Side-chain swaps in a nanobody designed against a Luteibacter yeojuensis protein

The target was the HTH araC/xylS-type domain-containing protein from Luteibacter yeojuensis.

Target sequence: MSGARPGGLGPWRLQIAQQALHPELPAGTAILAAARACGISRVHFSRMFKASMGMSPRRWHLQRRVLHAQRLLETTSASLTDIASQCGFCDQSHFTRVFRRVCHAPPGMWRKAASERLFPTHLEETA

Starting nanobody sequence: QVQLVESGGGLAQAGGSLRLSCAASGRTSDIFTVAWFRQPPGKEREFVAAGPWIGDRTYYADSVKGRFTISRDNAKNTVYLQMNSLKPEDTAVYYCAAGTGLSWGGEEYYDYWGQGTQVTVSS

Predicted starting complex, target first:
């Protein structure tokens, strides 16, 4: 079925949802806040968001949290524990596992690569 | 499960412009990263540009920085490469690629590839 319009969020609700899905919040908290801000149930919100955005709110929010973590690793000296908390992860272990899966490198290696050179043509770092 | 189809290649003069398109279809909900690579004649495929599905971050090879722009239209599931100030060394087969992670640069980060479109820049 084509069409973000059928079954999707309208432009105003989509903007509100994206704002409510803050990268500093844990996923459950952010998704509930977004559904409430849109005035619909969590189940309906997830379906409607996916129709509009092409991915679930959980995956979209995860991408935002990981991008936020990359920025913190690149621009600050914050510890991995602090970054995990600031990006809505329950602890450093969980953060590291997710980051490695999504970014194909541990966070410490990411920070080192960024500080030595901003990601040139090839980012083939050992995992 | 994801199919990528490039278009917009062809012949251009040095100093000219071309715009490549890459239409994505299938199970696109898992895509986090899109990229363009190119393979010049007789050489290995090399990175050109990449960007995430979300956000404004974009990454370019040094050889194209300032001349090429990657963009996307998520409503149409389409990725673009605007190529300005073309040079003969830009002659290559250009490939669209998509990946399920947030890593750039390396070919191994991309799970899906198009068939390629030829770009030829004459002097």
């Amino acid at each position: 079925m084509s069409g973000a319009r059928p079954g999707g969020l309208g432009p105003w609700r989509l903007q509100i949802a994206q704002q409510a899905l803050h990268p500093e919040l844990p996923a459950g908290t952010a998704i509930l806040a977004a559904a409430r801000a849109c005035g619909i149930s969590r189940v309906h919100f997830s379906r409607m968001f996916k129709a509009s955005m092409g991915m679930s709110p959980r995956r979209w929010h995860l991408q935002r949290r990981v991008l936020h973590a990359q920025r913190l690793l690149e621009t600050t000296s914050a510890s991995l524990t602090d970054i995990a908390s600031q990006c809505g992860f329950c602890d450093q272990s969980h953060f590291t596992r997710v980051f490695r899966r999504v970014c194909h490198a541990p966070p410490g290696m990411w920070r080192k690569a960024a500080s030595e050179r901003l990601f040139p043509t090839h980012l083939e770092e050992t995992a | 499960q994801v199919q990528l189809v490039e278009s917009g290649g062809g012949l251009a003069q040095a100093g000219g412009s071309l715009r490549l398109s890459c239409a994505a279809s299938g199970r696109t909900s898992d895509i986090f990263t899109v990229a363009w690579f190119r393979q010049p004649p007789g050489k290995e495929r090399e990175f050109v540009a990449a960007g995430p599905w979300i956000g404004d971050r974009t990454y370019y090879a040094d050889s194209v920085k300032g001349r090429f722009t990657i963009s996307r239209d998520n409503a149409k599931n389409t990725v673009y490469l605007q190529m300005n100030s073309l040079k003969p060394e830009d002659t290559a087969v250009y490939y669209c690629a998509a990946g399920t992670g947030l890593s750039w640069g390396g070919e191994e980060y991309y799970d899906y590839w198009g068939q390629g479109t030829q770009v030829t820049v004459s002097s």

All structures and binding outcomes described here were predicted by computer, and none was measured.

The first design made the swap I54->T in CDR2 of the starting nanobody, which served as the template until bettered. The complex was predicted to hold about as tightly as the template's. I54 had rested against target W60, Q63 and R64, whereas threonine hydrogen-bonded to Q63. The polar contact may have offset the lost packing. The swap was not adopted.

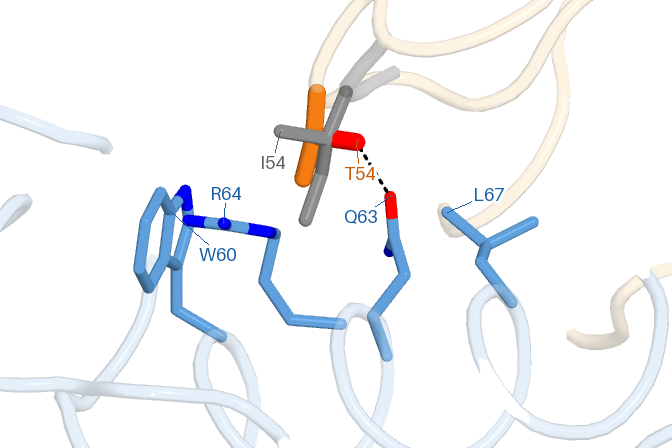
Binder swap I54->T, with the old side chain in gray, the new one in orange, and target W60, Q63, R64 and L67 in blue. Dashes in these pictures mark polar contacts in a single prediction; only those that persist from model to model count as bonds in the text.

With T28->N in CDR1 and E108->D in CDR3, predicted binding was essentially unaffected. Neither position made lasting contact with the target before or after, which probably explains the indifference. Neither swap was kept.

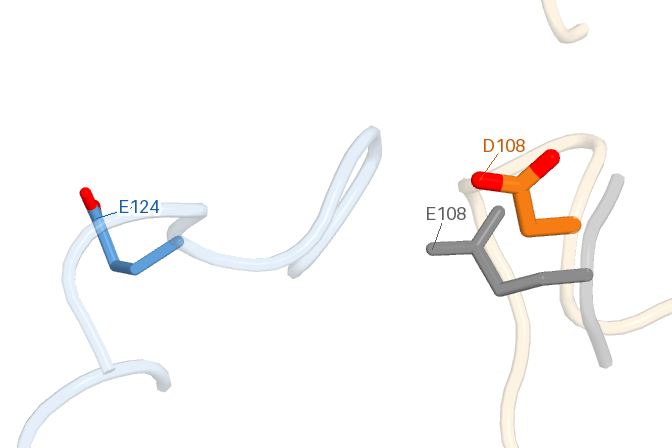
Binder swap E108->D with target E124.

When the binder underwent I54->V, the complex was expected to form about as readily, and the template stood. Valine, one carbon shorter, still met target W60 but no longer reached Q63 or R64. That extra reach of isoleucine apparently contributed little.

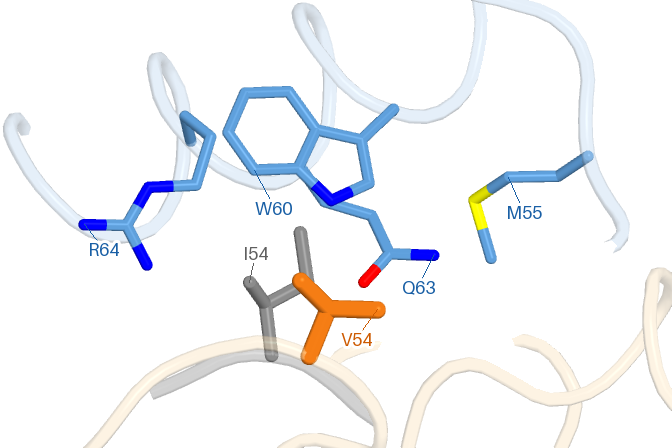
Binder swap I54->V with target M55, W60, Q63 and R64.

The design carrying S103->G in CDR3 was predicted to bind far less tightly than the template. Serine had hydrogen-bonded to target H104 and to the backbone of target C103, and the variant could not be placed reliably. Glycine both removes the side chain and loosens the backbone, so the cost may have come from a floppier loop rather than from those particular bonds.

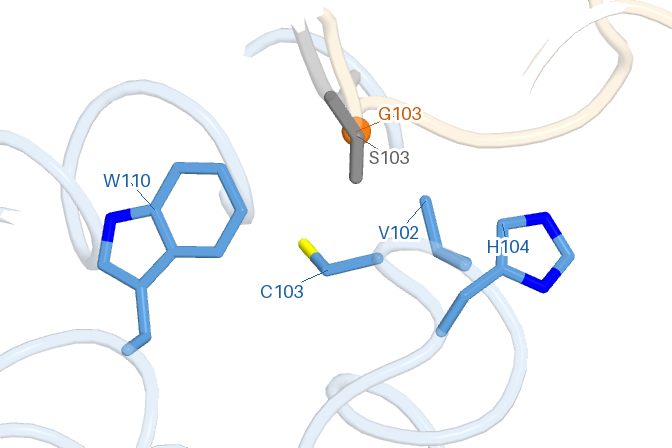
Binder swap S103->G with target V102, C103, H104 and W110.

For F32->L in CDR1 together with L102->S in CDR3, predicted binding suffered severely. F32 had lain against target R59, Q63 and V102. Binder L102 had nestled among target V66, L67 and V102, with its backbone hydrogen-bonded to target Q70 and the V102 backbone. No dependable arrangement emerged for the variant. Both swaps removed nonpolar surface, a plausible cause, but their effects could not be separated.

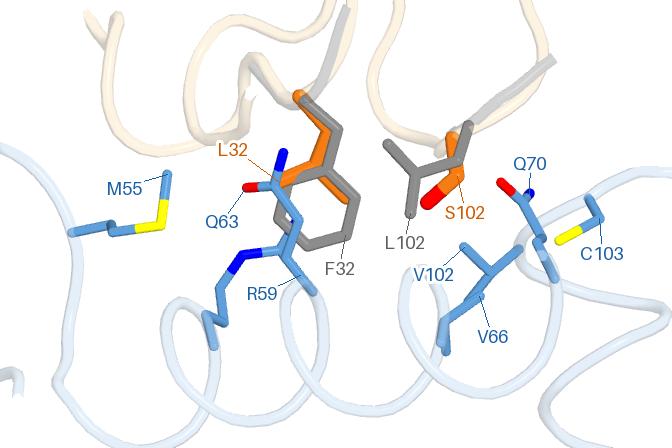
Binder swaps L102->S and F32->L, laid onto the earlier design's pose, with target M55, R59, Q63, V66, Q70 and V102.

When CDR3 received W104->V, the complex was expected to form less readily. The tryptophan had only grazed target Q70 and W110, yet with valine the binder's position became uncertain. Such light contacts hardly explain the loss, although the large ring may have helped to shape the loop.

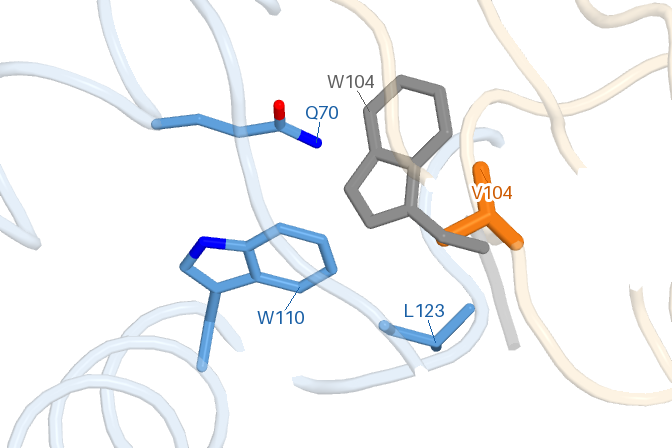
Binder swap W104->V with target Q70, W110 and L123.

The design combining L102->V and Y109->W, both in CDR3, gave a modelled complex much looser than the template's. Leucine had filled the patch at target V66, L67 and V102, and tyrosine had leaned on target H104. No trustworthy contacts could be assigned afterward. Valine is shorter and branches next to the backbone, so it may have fitted the patch poorly, though the bulkier tryptophan could also have been responsible.

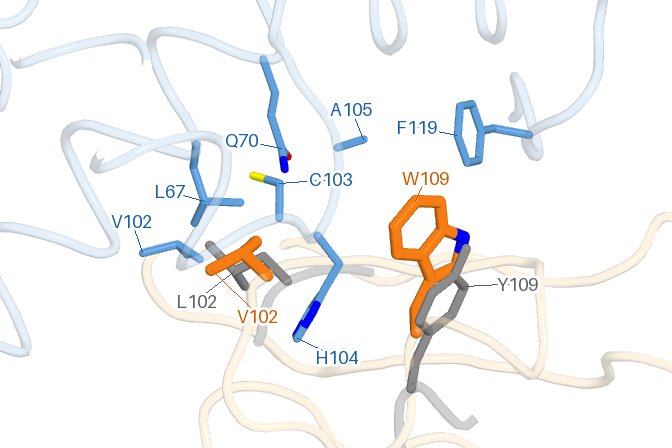
Binder swaps L102->V and Y109->W with target L67, Q70, V102, C103 and H104.

In the case of P52->R in CDR2 and E107->L in CDR3, predicted binding fell sharply. Neither original residue had steadily touched the target, and the variant had no well-defined placement, so contacts offered no explanation. A long, charged arginine in place of compact proline might have disturbed CDR2, but neither swap was tested alone.

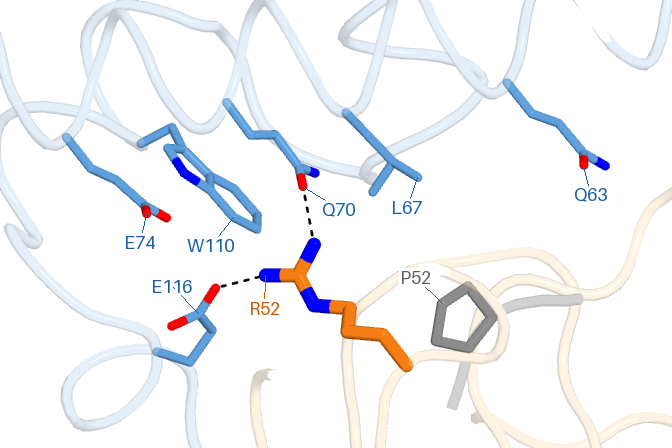
Binder swap P52->R with target Q63, L67, Q70, E74 and W110.

When the binder took on D30->Y in CDR1 and L102->M, the complex was expected to form far less readily. D30 had held target R59 through a salt bridge and a backbone hydrogen bond, and the variant settled into no credible pose. Tyrosine cannot supply that negative charge, and flexible methionine may fill the nonpolar patch less snugly than leucine. Either change could have caused the loss.

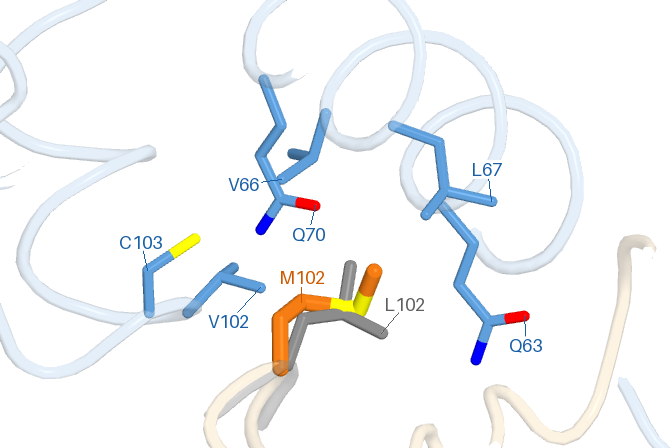
Binder swap L102->M with target Q63, V66, L67, Q70 and V102.

The design with R57->L in CDR2 and W104->I was predicted to bind much more weakly than the template, still the starting sequence. R57 had formed a salt bridge with target E74, which leucine cannot make, and the new interface could not be modelled with confidence. Replacing binder W104 had already been unfavorable by itself, so the lost charge pair could not take sole blame.

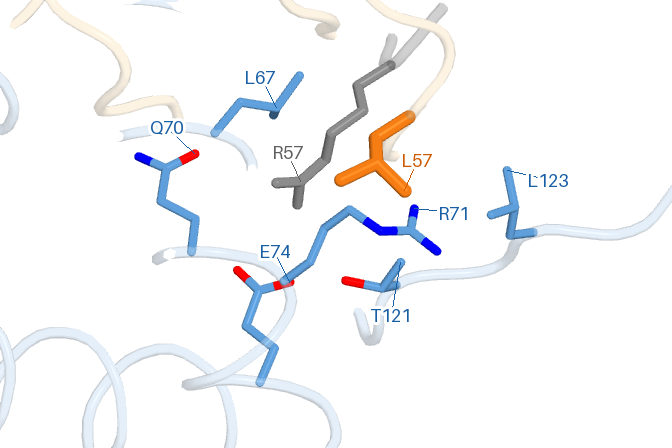
Binder swap R57->L with target L67, Q70, R71 and E74.

With T28->Y and S103->I, predicted binding was little changed, although the binder shifted on the target. Tyrosine gave the previously idle position 28 a hydrogen bond to target R5 and contact with target G54. Isoleucine exchanged serine's hydrogen bonds to target C103 and H104 for packing against W110. Gains and losses may have balanced, and the serine hydroxyl appeared dispensable in this setting. Neither swap was carried forward.

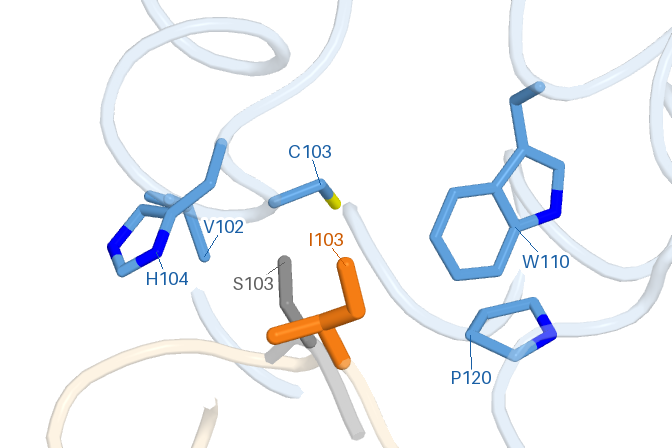
Binder swap S103->I with target V102, C103, H104, W110 and P120.

When CDR3 underwent G106->R, the complex was expected to form more readily, and this design became the template. Neither glycine nor arginine held a steady contact with the target. Elsewhere, binder I54 gained packing against target M53, binder R57 hydrogen-bonded to the backbone of target L67, and the backbone of binder N74 bonded to target R5. The benefit therefore seemed indirect, perhaps arising from a less flexible loop that seated the binder differently.

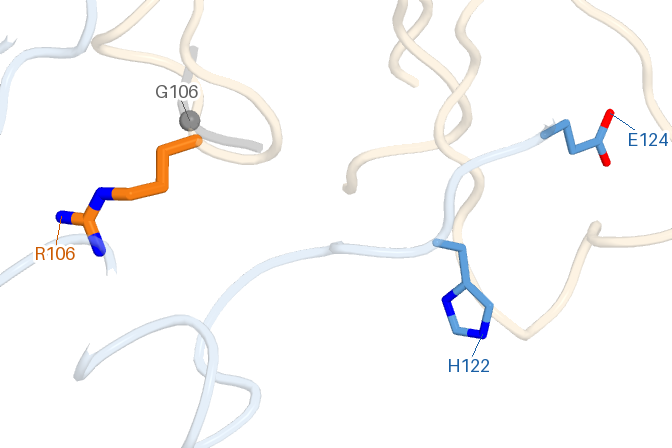
Binder swap G106->R with target H122 and E124.

The design pairing I54->T with Y59->V in CDR2 was predicted to bind more tightly than the template, and both swaps were kept. In that template, I54 had contacted target M53, M55 and W60, with a backbone hydrogen bond to Q63. Threonine gave up the methionines, retained the rest, and added hydrogen bonds to target W60 and Q63. Valine lost the contacts of Y59 with target P120, H122 and L123, and binder R57 lost its bond to the target L67 backbone. Threonine offers both a methyl and a hydroxyl group, which may suit this partly polar site. However, I54->T alone had been neutral in the starting sequence, so the gain may have depended on Y59->V or on the presence of binder R106.

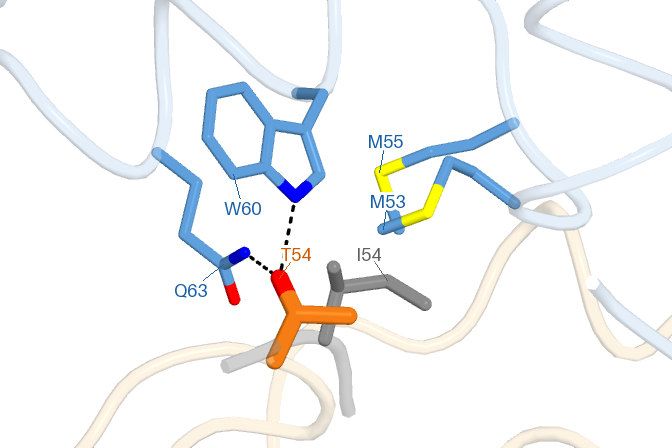
Binder swap I54->T with target M53, M55, W60 and Q63.

For G99->Q in CDR3, predicted binding improved, and the swap entered the template. Glycine had made no lasting contact, while glutamine brushed target H104. Meanwhile, binder S103 lost its hydrogen bond to that histidine and came to rest against target C103. These small changes only partly explain the gain, which may also have reflected a firmer loop.

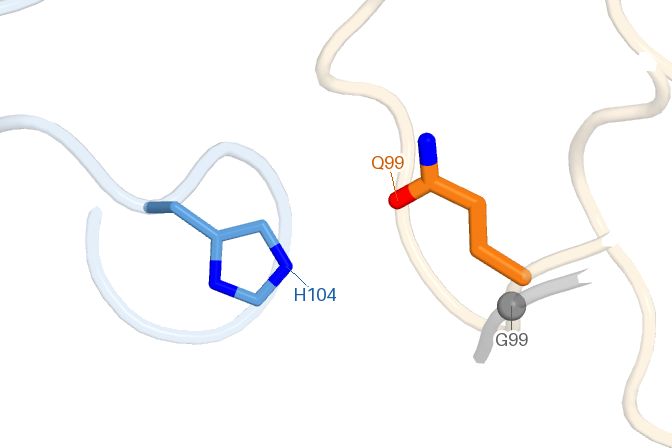
Binder swap G99->Q with target H104.

When the binder received F32->Y and R57->W, the complex was expected to form far less readily, and the design was set aside. F32 had been lodged among target M55, R59, Q63 and V102, while R57 had hydrogen-bonded to target Q70 and paired with E74. The variant's placement was unreliable. A bulky, neutral tryptophan cannot complement the glutamate's charge, making it a plausible cause, although this design did not isolate it.

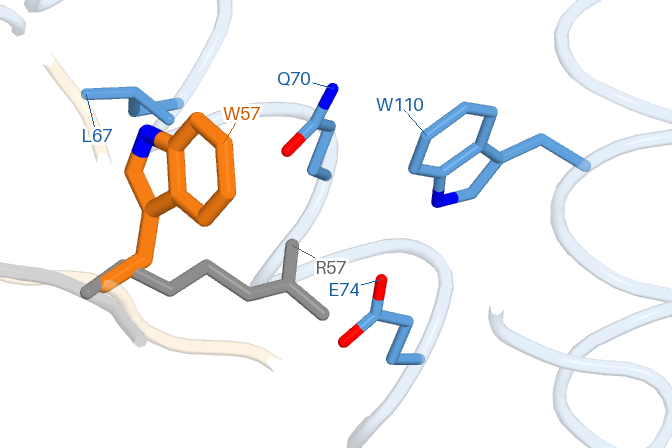
Binder swap R57->W, laid onto the earlier design's pose, with target L67, Q70, E74 and W110.

The design with P52->T and Y109->H gave a tighter modelled complex than the template and replaced it. Proline had by now come to lie against target L67, and threonine did the same. Histidine likewise preserved tyrosine's contact with target H104. Binder R57 gained packing against target L67, while binder S103 lost both its hydrogen bond and its packing with target C103. A subtle reseating of the loops may have helped, but neither swap could be credited individually.

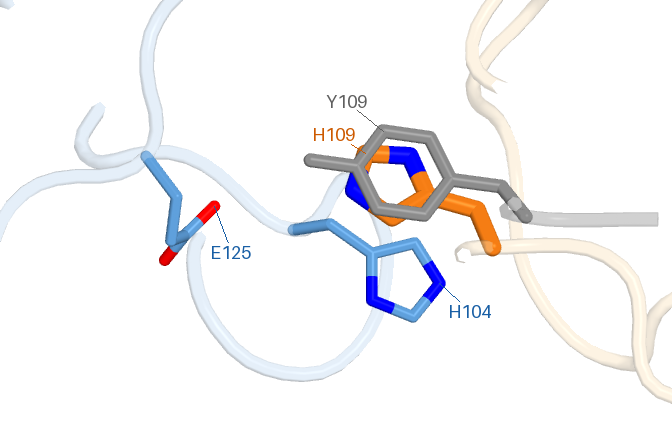
Binder swap Y109->H with target H104 and E125.

With L102->Y, predicted binding suffered greatly, and leucine was retained. Tyrosine preserved the backbone hydrogen bonds to target Q70 and V102 and still touched Q63 and V102, but it lost leucine's packing against target V66 and L67. The disturbance reached CDR1, where D30 lost its backbone bond to target R59 and F32 parted from target Q63 and V102. This single swap suggested that the patch needs leucine's size and shape, consistent with the losses in the paired designs containing serine, valine or methionine there.

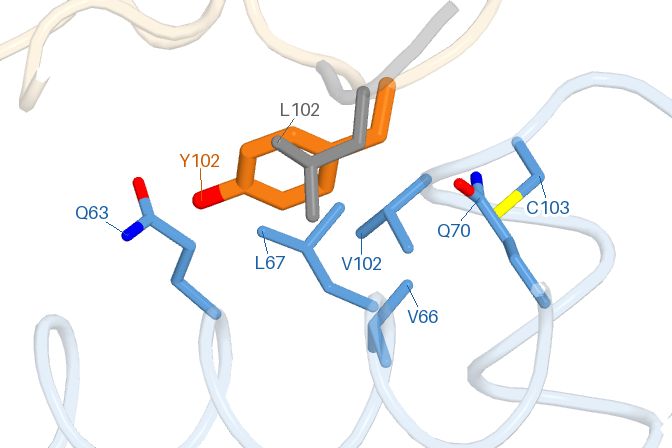
Binder swap L102->Y with target Q63, V66, L67, Q70 and V102.

When CDR1 underwent D30->E and F32->Y, the complex was expected to form about as readily, and the template was unchanged. Glutamate reproduced aspartate's salt bridge, packing and backbone hydrogen bond with target R59. Tyrosine kept the ring contacts with target M55, R59, Q63 and V102 and added a hydrogen bond to the R59 backbone. Its acceptance here pointed to R57->W as the likelier problem in the earlier pairing, although the templates differed.

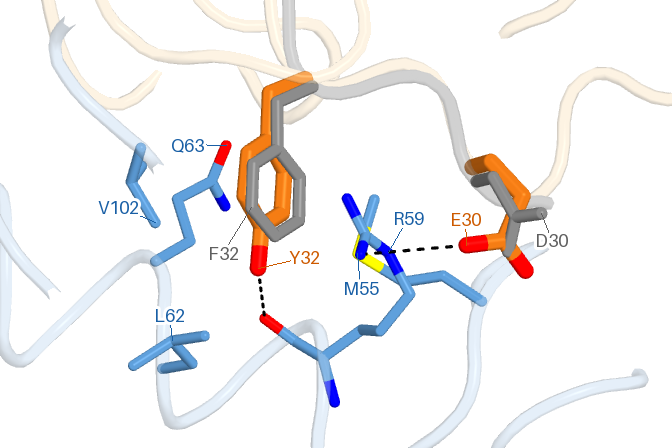
Binder swaps F32->Y and D30->E with target M55, R59, L62, Q63 and V102.

The best design overall carried P52->T, I54->T, Y59->V, G99->Q, G106->R and Y109->H. It was predicted to bind far better than the starting nanobody, and its interface was modelled with confidence.

Final nanobody sequence: QVQLVESGGGLAQAGGSLRLSCAASGRTSDIFTVAWFRQPPGKEREFVAAGTWTGDRTVYADSVKGRFTISRDNAKNTVYLQMNSLKPEDTAVYYCAAQTGLSWGREEHYDYWGQGTQVTVSS

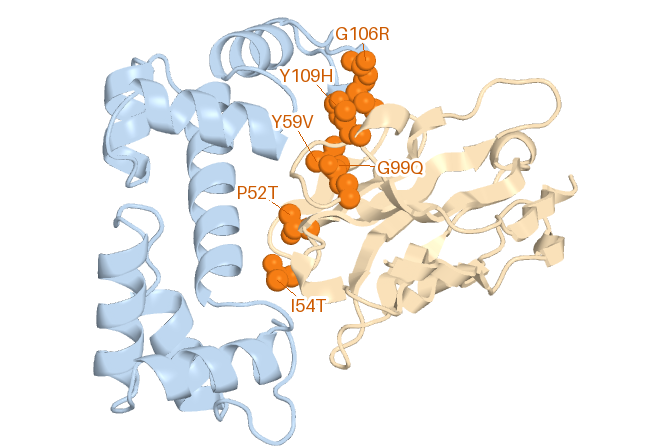
The whole final complex, with the target in pale blue, the binder in pale orange, and side chains that differ from the start as orange spheres.

Taken together, the predictions favored a binder with leucine at position 102, its side chain against target Q63, V66, L67 and V102 and its backbone bonded to target Q70 and V102. Around this anchor, they favored an acidic residue at binder position 30 for target R59, phenylalanine or tyrosine at 32 for the surface around target M55 and Q63, and arginine at 57 for target Q70 and E74. Tryptophan was preferred at binder position 104, where it finally lay against target L67 and W110.

The best design also placed small polar residues in CDR2, with T52 against target L67 and T54 meeting target W60 and Q63, though both arrived alongside other swaps. Target H104 was engaged by a hydrogen bond from binder Q99 and by the ring of binder H109. Within CDR3, the predictions favored glutamine at 99 and arginine at 106 over glycine, and disfavored glycine at 103. They also argued against replacing binder L102 or shrinking W104 and, less certainly because the swaps were paired, against removing the charges at 30 and 57 or introducing arginine at 52.